# Side-chain swaps in a minibinder against an Adhaeribacter peptidyl-prolyl cis-trans isomerase

A loop tyrosine stands out at the binding site on this peptidyl-prolyl cis-trans isomerase from Adhaeribacter, in contact with three residues of an 87-residue minibinder. All structures and binding outcomes here come from a model's predictions, and none is measured.

Target sequence: MNLKSIFTTVINNRLLTAIFFFLSLTAFYGCNNNDELEDEARRREEAYKKQLAIDTVTIKNYILTKNIPNAQRSPYKSGLFYAIQKPGTGDSAALGKTVVTHYILTNLQGDTLDTSRKPRSGQTTITPLTFQLGRANILSGFQEGVSLMRVGERSLFFLPSGLAYGDQAQEKIPANSVLIFDIELLEVK

Starting binder: NDKKDKKVFKYFMKEQIKELLKEPLSKEDKKEVKAAKKEAKEIYKEVKKEAKSSGSSSSSESLLTIRMRVNNLLFFLKQPIRARRSQ

Structure prediction before any mutation:
Amino acid sequence: MNLKSIFTTVINNRLLTAIFFFLSLTAFYGCNNNDELEDEARRREEAYKKQLAIDTVTIKNYILTKNIPNAQRSPYKSGLFYAIQKPGTGDSAALGKTVVTHYILTNLQGDTLDTSRKPRSGQTTITPLTFQLGRANILSGFQEGVSLMRVGERSLFFLPSGLAYGDQAQEKIPANSVLIFDIELLEVK
Amino acid sequence: NDKKDKKVFKYFMKEQIKELLKEPLSKEDKKEVKAAKKEAKEIYKEVKKEAKSSGSSSSSESLLTIRMRVNNLLFFLKQPIRARRSQ
């Protein structure tokens, strides 16, 4: 038996051990791709929470500057604010009920962006917004607002962007916009 | 992009469920939370399928739609019977 054969065997075993350790290390770093995706998801959710704090200050300043009386936070702690303009005496909205509303959507500059109180393009009649509460593809802040109302109520709702369109700009609505809904609850069926 | 969107959805769901569990839940409410989690997964699949079929929705638009629909779904679970305003 020669020394070169023994030496070669020892080096090969150490090389195989190093290769196995190195492959184990690369498998560990391979899992880092999932950690990067989770970190990005976390940062996105943190950005929504940060934007909610910004929007809350914006809403509070608007309420103060416009001297809107009796503004309150939603009891759901969503960041929604509301101010009852005309109290209601009828039934409360509930999950799964069909609600009939009129609304006016404005931005903080007072521009009307949409409304149910005017005929749609090409129409002569005024049609209220009717939907099933809790299931419709309607802004979550709008549905939360209606859930706080009684029939006959007309109220202002101040939506942080996360309860509206979030960071997705719309044609007339920039990303991260606070929105104002004037909602009248006409019926609960 | 699908892997990223799924991760964003899973993290969003994790945060929403953590918020629900901060309040004590009855046994029935816990069953409703479990059912709502299942429905939220179906909403994710439906919106992603619809976005592929239309070819018009971006990843960010799909996630916004999913977030809106899931928030509506979970809203009525967070403060069940006594959450309404007293007016």
């Amino acid at each position: 038996m020669n020394l070169k054969s023994i030496f070669t065997t020892v080096i090969n075993n150490r090389l195989l051990t190093a290769i196995f350790f190195f492959l184990s290390l690369t498998a560990f770093y391979g899992c880092n791709n999932n950690d990067e995706l989770e970190d990005e998801a976390r940062r996105r959710e943190e950005a929504y929470k940060k934007q909610l704090a910004i929007d809350t200050v914006t809403i509070k300043n608007y309420i103060l500057t416009k001297n809107i009386p009796n503004a309150q936070r939603s009891p759901y702690k969503s960041g929604l604010f509301y101010a009852i303009q005309k109290p209601g005496t009828g039934d409360s909205a509930a999950l799964g009920k069909t609600v009939v509303t009129h609304y006016i959507l404005t931005n903080l500059q007072g521009d009307t962006l949409d409304t149910s109180r005017k005929p749609r393009s090409g129409q002569t009649t005024i049609t209220p917004l009717t939907f099933q509460l809790g299931r419709a593809n309607i802004l979550s802040g709008f549905q939360e607002g209606v859930s706080l109302m009684r029939v006959g109520e007309r109220s202002l709702f101040f939506l942080p962007s996360g309860l509206a369109y979030g960071d997705q700009a719309q044609e007339k609505i920039p990303a991260n916009s606070v929105l104002i809904f004037d909602i009248e609850l006409l019926e609960v069926k | 992009n699908d892997k990223k969107d799924k991760k964003v959805f899973k993290y969003f769901m994790k945060e929403q469920i953590k918020e629900l569990l901060k309040e004590p839940l009855s046994k029935e409410d816990k069953k409703e939370v479990k059912a709502a989690k299942k429905e939220a997964k179906e909403i994710y699949k439906e919106v992603k399928k619809e976005a592929k079929s239309s070819g018009s929705s971006s990843s960010s638009e799909s996630l916004l739609t999913i977030r809106m629909r899931v928030n509506n779904l979970l809203f009525f679970l967070k403060q069940p019977i006594r959450a309404r305003r007293s007016q």

That tyrosine is the target's Tyr76. Binder helix 3 runs past it and along the target loop from Gly134 to Leu139, while binder helix 1 lies against the target helix spanning Leu37 to Lys49.

## 1. V8W and M68E

Binder Val8 packs against target Ala41 and Arg44, and binder Met68 against target Asn137, Ile138 and Leu139. The mutant is predicted to bind much worse, and the starting design stays. The model cannot place it confidently, so its contacts are unknown. Tryptophan may be too bulky, or glutamate's charge may suit the largely nonpolar patch poorly.

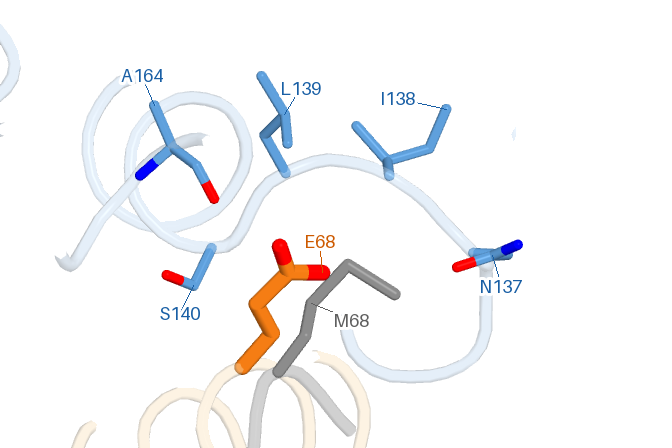
M68E beside target Asn137, Ile138 and Leu139, with the old side chain gray, the new one orange and target residues blue. Each close-up shows one of several predicted models, with close polar atoms joined by dashes; the discussion ignores those that don't recur across predictions.

## 2. N71Q and Q79Y

In helix 3, binder Asn71 only grazes target Ser140, and binder Gln79 rests on target Tyr76. Together the swaps are predicted to boost binding greatly, and both are carried forward. Gln71 packs against target Ser140 and hydrogen-bonds to it and to the Gly162 backbone, while Tyr79 stays on Tyr76. Glutamine's extra reach and the pairing of two aromatic rings could each contribute.

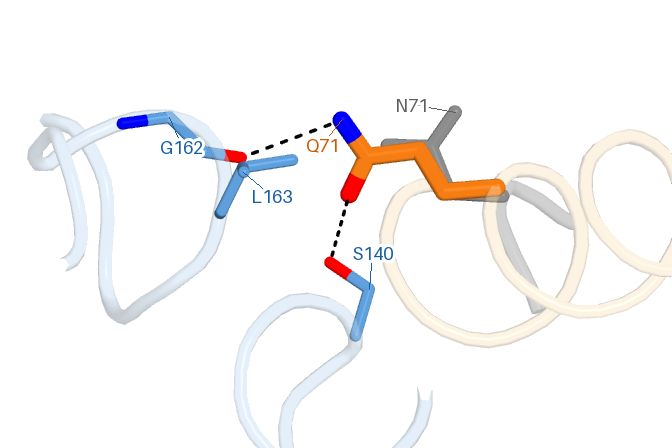
N71Q with target Ser140, Gly162 and Leu163.

## 3. K7V and S60N

Binder Lys7 now lies against target Leu37, and binder Ser60 brushes target Gln168. This mutant is predicted to bind better and becomes the best design so far. Val7 contacts target Leu37 and Glu38, and Asn60 packs against Gln168, so a closer fit at either spot may help. Binder Asn72 gains hydrogen bonds to target Gln143 and the Ala136 backbone, and binder Met68's backbone gains one to Ser140. Binder Gln71 loses its bond to Gly162.

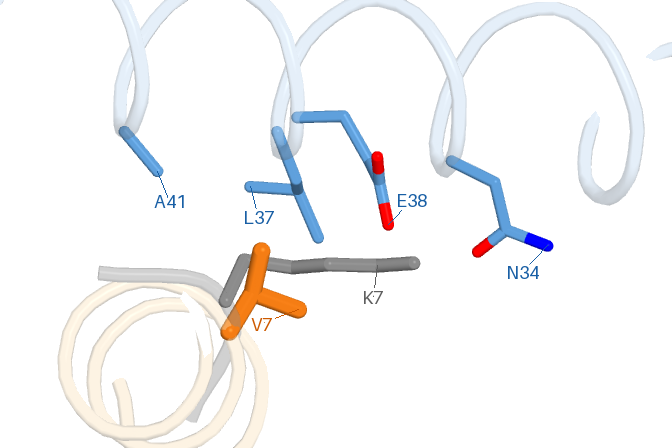
K7V with target Leu37, Glu38 and Ala41.

## 4. M68Q and F75Y

Binder Met68 covers target residues 137 to 139, and binder Phe75 sits among target Tyr76, Glu144 and Ser147. The pair is predicted to diminish binding and is dropped. The binder shifts: Gln68 bonds to the target backbone at Gly162 and Ala164, while Tyr75 keeps Tyr76 but trades its other partners for Lys77. Either added polar group could be responsible.

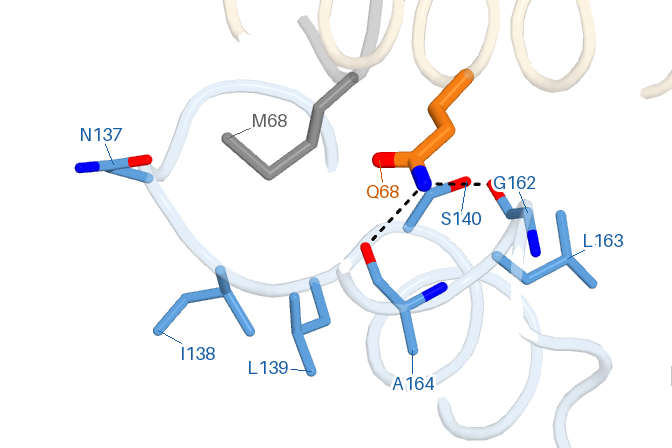
M68Q with target residues 137 to 140 and 162 to 164.

## 5. K14R and M68Q

Binder Lys14, in helix 1, has no lasting target contact, and binder Met68 lies on the Ile138 loop. Predicted binding is about the same, so neither swap is kept. Arg14 forms a salt bridge with target Glu38. Gln68 hydrogen-bonds to target Ser140 and the backbones of Gly162 and Ala164, which may compensate for methionine's lost packing.

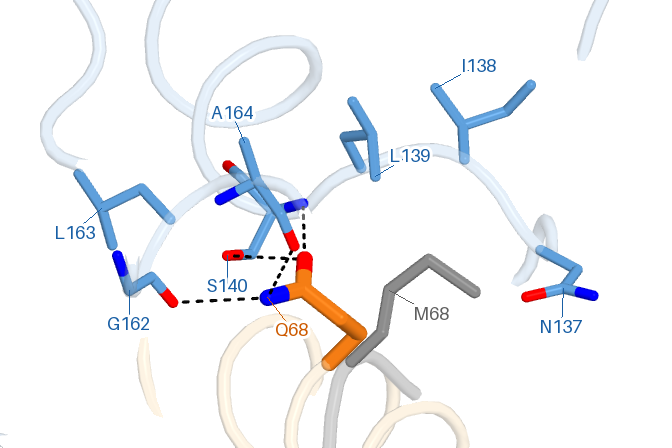
M68Q with target Ile138, Ser140, Gly162 and Ala164.

## 6. K14R and F75Y

The swap at the unengaged binder Lys14 now accompanies one at binder Phe75, the neighbor of target Tyr76, Glu144 and Ser147. By the model, this mutant is far less likely to bind, and it is set aside. Arg14 again pairs with target Glu38, while Tyr75 loses Ser147. Because K14R appears in the neutral mutant 5, tyrosine's hydroxyl is the likelier problem.

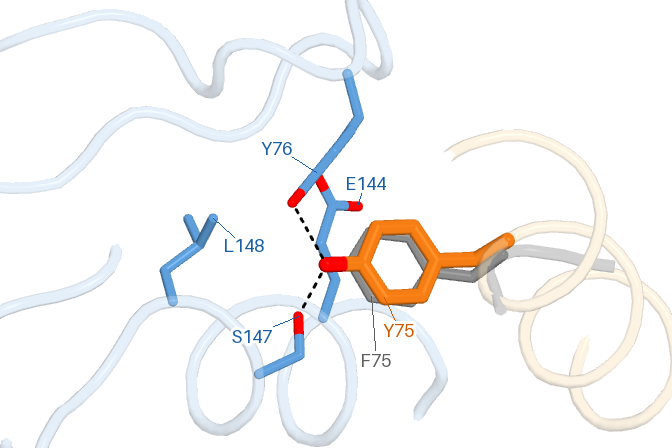
F75Y with target Tyr76, Glu144 and Ser147, the old binder superimposed on the new pose.

## 7. K14R and N72L

Binder Lys14 makes no steady contact, whereas binder Asn72 hydrogen-bonds to target Gln143 and the backbones of Ala136 and Ile138. The mutant is predicted to bind far worse and is discarded. Arg14 bridges to target Glu38, and Leu72 packs against target Gly134 and Gln143. Leucine is about asparagine's size but has no amide, so it probably leaves the loop's polar backbone without a partner.

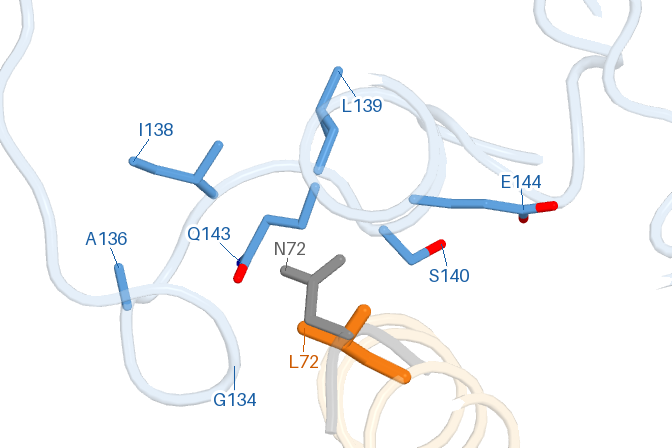
N72L with target Gly134, Ala136, Ile138 and Gln143.

## 8. T65I and F75Y

Binder Thr65 skims target Asn137, and binder Phe75 packs against target Tyr76, Glu144 and Ser147. These swaps are predicted to diminish binding sharply, and neither is retained. Ile65 remains peripheral. Tyr75 hydrogen-bonds to target Ser147, but binder Met68 and Gln71 each lose a contact with Ser140. Accommodating the hydroxyl may disturb the neighboring helical turns.

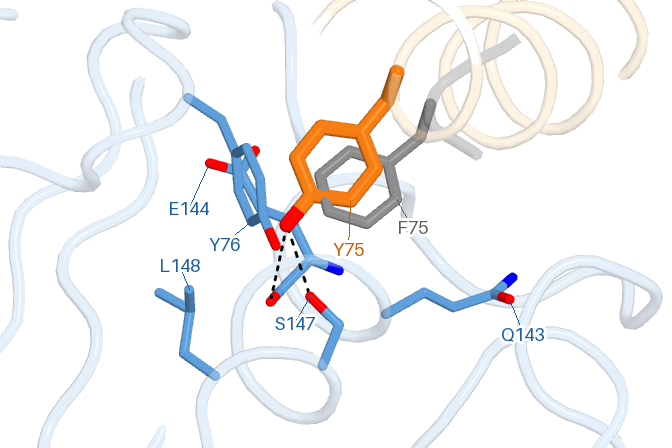
F75Y with target Tyr76, Glu144 and Ser147.

## 9. V8I and M68Q

Binder Val8 rests on target Ala41, and binder Met68 on target Asn137, Ile138 and Leu139. The model predicts essentially unchanged binding, and the best design so far stands. Ile8 also reaches target Arg44, and Gln68 repeats its bonds from mutant 5. Binder Asn72 loses two hydrogen bonds, so gains and losses may cancel.

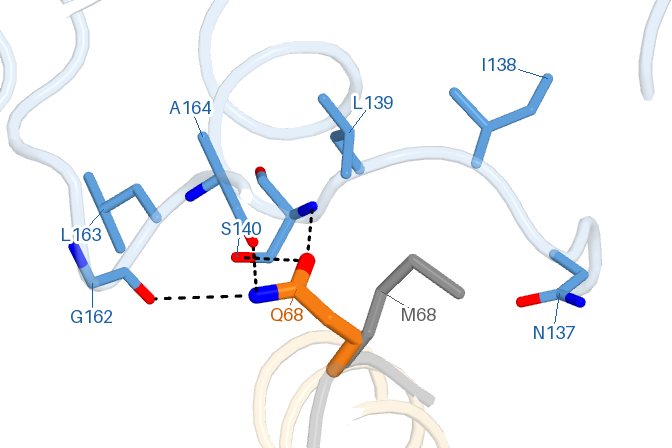
M68Q with target Leu139, Ser140, Gly162 and Ala164.

## 10. V8I and T65I

Binder Val8 contacts target Ala41, while binder Thr65 hardly meets target Asn137. The mutant is about as likely to bind, by the model, and is not adopted. Ile8 adds target Arg44, and Ile65 has no persistent contact. Both positions seem to tolerate isoleucine, which points to F75Y as the liability in mutant 8.

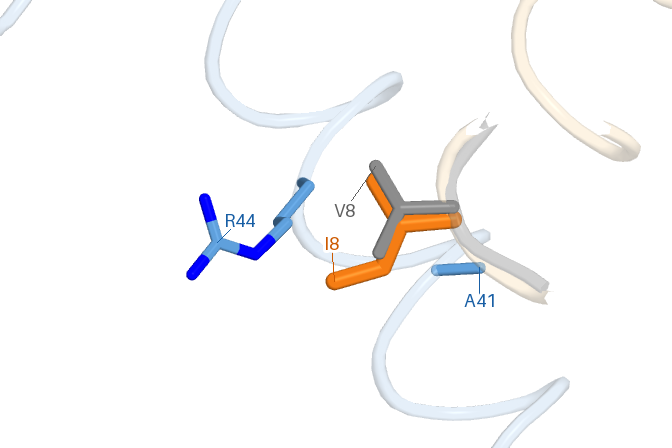
V8I with target Ala41 and Arg44.

## 11. N72L and F75Y

Binder Asn72 bonds to target Ala136, Ile138 and Gln143, and binder Phe75, a turn away, touches target Tyr76, Glu144 and Ser147. Replacing both is predicted to diminish binding greatly, so the originals stay. Leu72 packs against target Gly134, Gln143 and Glu144, and Tyr75 exchanges Ser147 for Ser78. The new packing apparently cannot replace the lost hydrogen bonds, though the two swaps' effects are inseparable here.

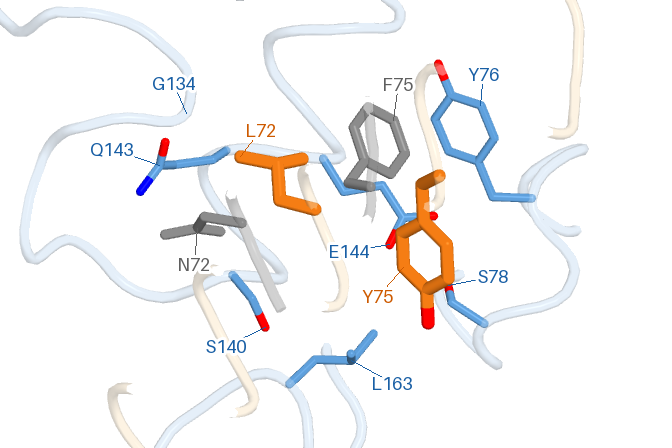
N72L and F75Y with target Tyr76, Ser78, Gly134, Gln143 and Glu144.

## 12. K3M and Y79F

Binder Lys3 leans on target Leu37, and binder Tyr79 on target Tyr76. The resulting mutant is predicted to bind worse and goes no further. Met3 only grazes Leu37, Phe79 keeps Tyr76, and binder Asn72 loses bonds to target Ala136 and Gln143. Tyr79's hydroxyl has no identified partner, so the contacts do not clearly explain the decline.

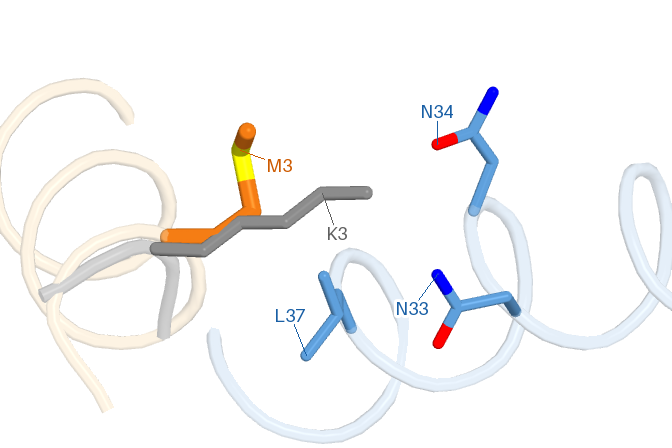
K3M with target Asn33, Asn34 and Leu37.

## 13. F12K and F76I

Binder Phe12 packs against target Glu45, and binder Phe76 against target Leu95, Leu133, Gly134 and Gln143. The model makes this mutant much less likely to bind, and both phenylalanines are kept. The binder moves, and Lys12 forms a salt bridge with target Glu45 while binder Arg67 loses its own. Ile76 reaches only target Leu95. An underfilled hydrophobic patch and the rearranged charges are both plausible causes.

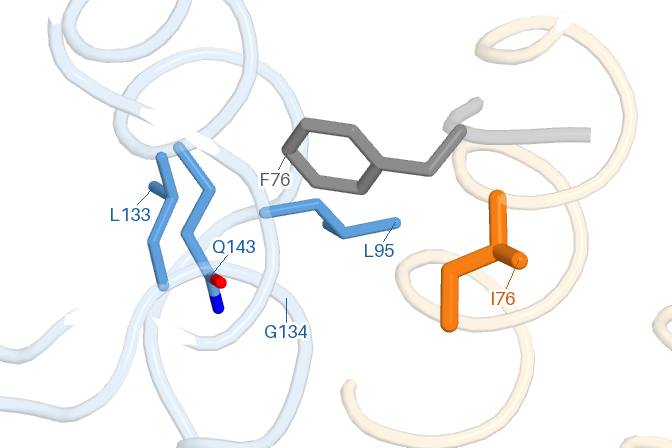
F76I with target Leu95, Leu133, Gly134 and Gln143.

## 14. F75E and R82E

Binder Phe75 lies between target Tyr76, Glu144 and Ser147, and binder Arg82 hydrogen-bonds to the Tyr76 backbone. A large drop in binding is predicted, and the swaps are not carried forward. Glu75 still touches Tyr76 but sits close to target Glu144, where like charges probably repel. Glu82 cannot donate arginine's hydrogen bond and loses steady contact.

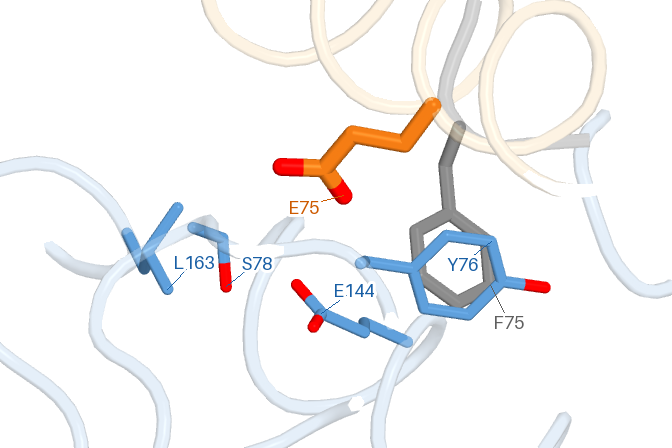
F75E with target Tyr76, Ser78 and Glu144, the old binder superimposed on the new pose.

## 15. L73F and Y79M

Binder Leu73 lightly touches target Gly134, and binder Tyr79 packs against target Tyr76. This combination is predicted to bind much worse, leaving the best design so far unchanged. Phe73 remains marginal and Met79 still meets Tyr76, but contacts with target Ser140 and Ala136 are lost elsewhere. Methionine may substitute poorly for a flat ring, although added bulk at position 73 could also matter.

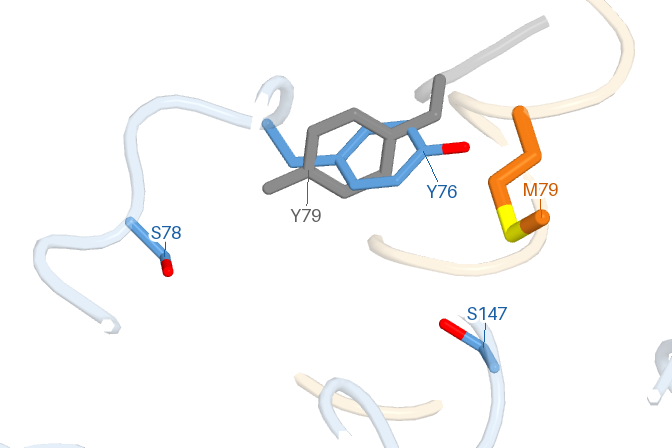
Y79M with target Tyr76, Ser78 and Ser147.

## 16. V8D and F76T

Binder Val8 sits on target Ala41, and binder Phe76 spans target Leu95, Leu133, Gly134 and Gln143. The mutant is far less likely to bind, by the model, and is dropped. No reliable pose emerges, so any explanation is tentative. Aspartate brings charge to a small nonpolar contact, and threonine is probably too small to cover the leucines.

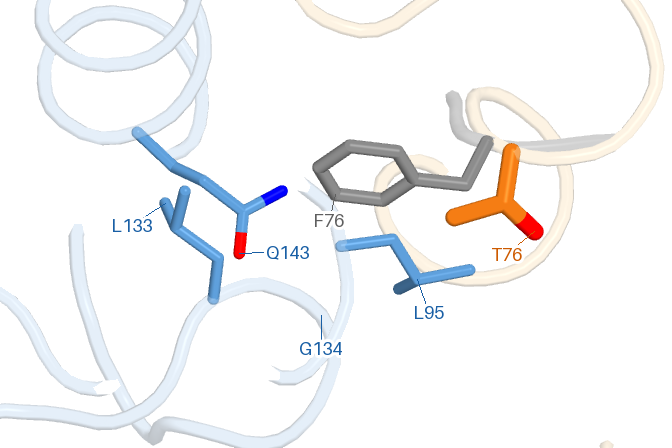
F76T with target Leu95, Leu133, Gly134 and Gln143, the mutant superimposed on the earlier design's pose.

## The final design and the target's preferences

The best design overall is mutant 3, carrying K7V, S60N, N71Q and Q79Y. It is predicted to bind far better than the start, with a confidently modelled interface.

Final binder: NDKKDKVVFKYFMKEQIKELLKEPLSKEDKKEVKAAKKEAKEIYKEVKKEAKSSGSSSSNESLLTIRMRVQNLLFFLKYPIRARRSQ

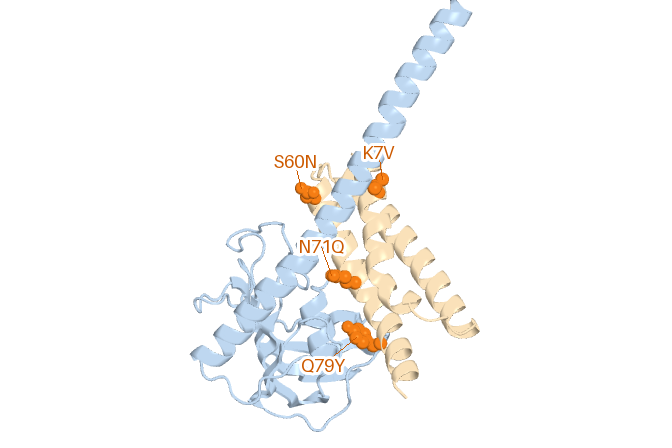
The final complex, with the target pale blue, the binder pale orange and side chains that differ from the start as orange spheres.

Helix 3 carries most of the interface. The predictions favor binder Phe75 and Tyr79 around target Tyr76, and a large hydrophobic ring at binder position 76 over target Leu95 and Leu133. They also favor amides at binder positions 71 and 72, with Gln71 reaching target Ser140 and Asn72 bonding to the loop backbone and Gln143. Binder position 68 appears to accept either methionine's packing or glutamine's hydrogen bonds. Binder Asn60 meets target Gln168, and binder Arg67 and Arg82 link to target Glu45 and Tyr76.

On helix 1, the predictions favor modest nonpolar side chains, with valine at position 7 against target Leu37 and valine or isoleucine at 8 against Ala41. Binder Tyr11 and Phe12 pack against target Glu45.

Since every swap is tested with a partner, individual effects remain inferences. The predictions argue most consistently against tyrosine at binder position 75, leucine at 72 and smaller side chains at 76. More tentatively, they disfavor acidic residues at 8, 68, 75 and 82, tryptophan at 8, and loss of the ring at 79.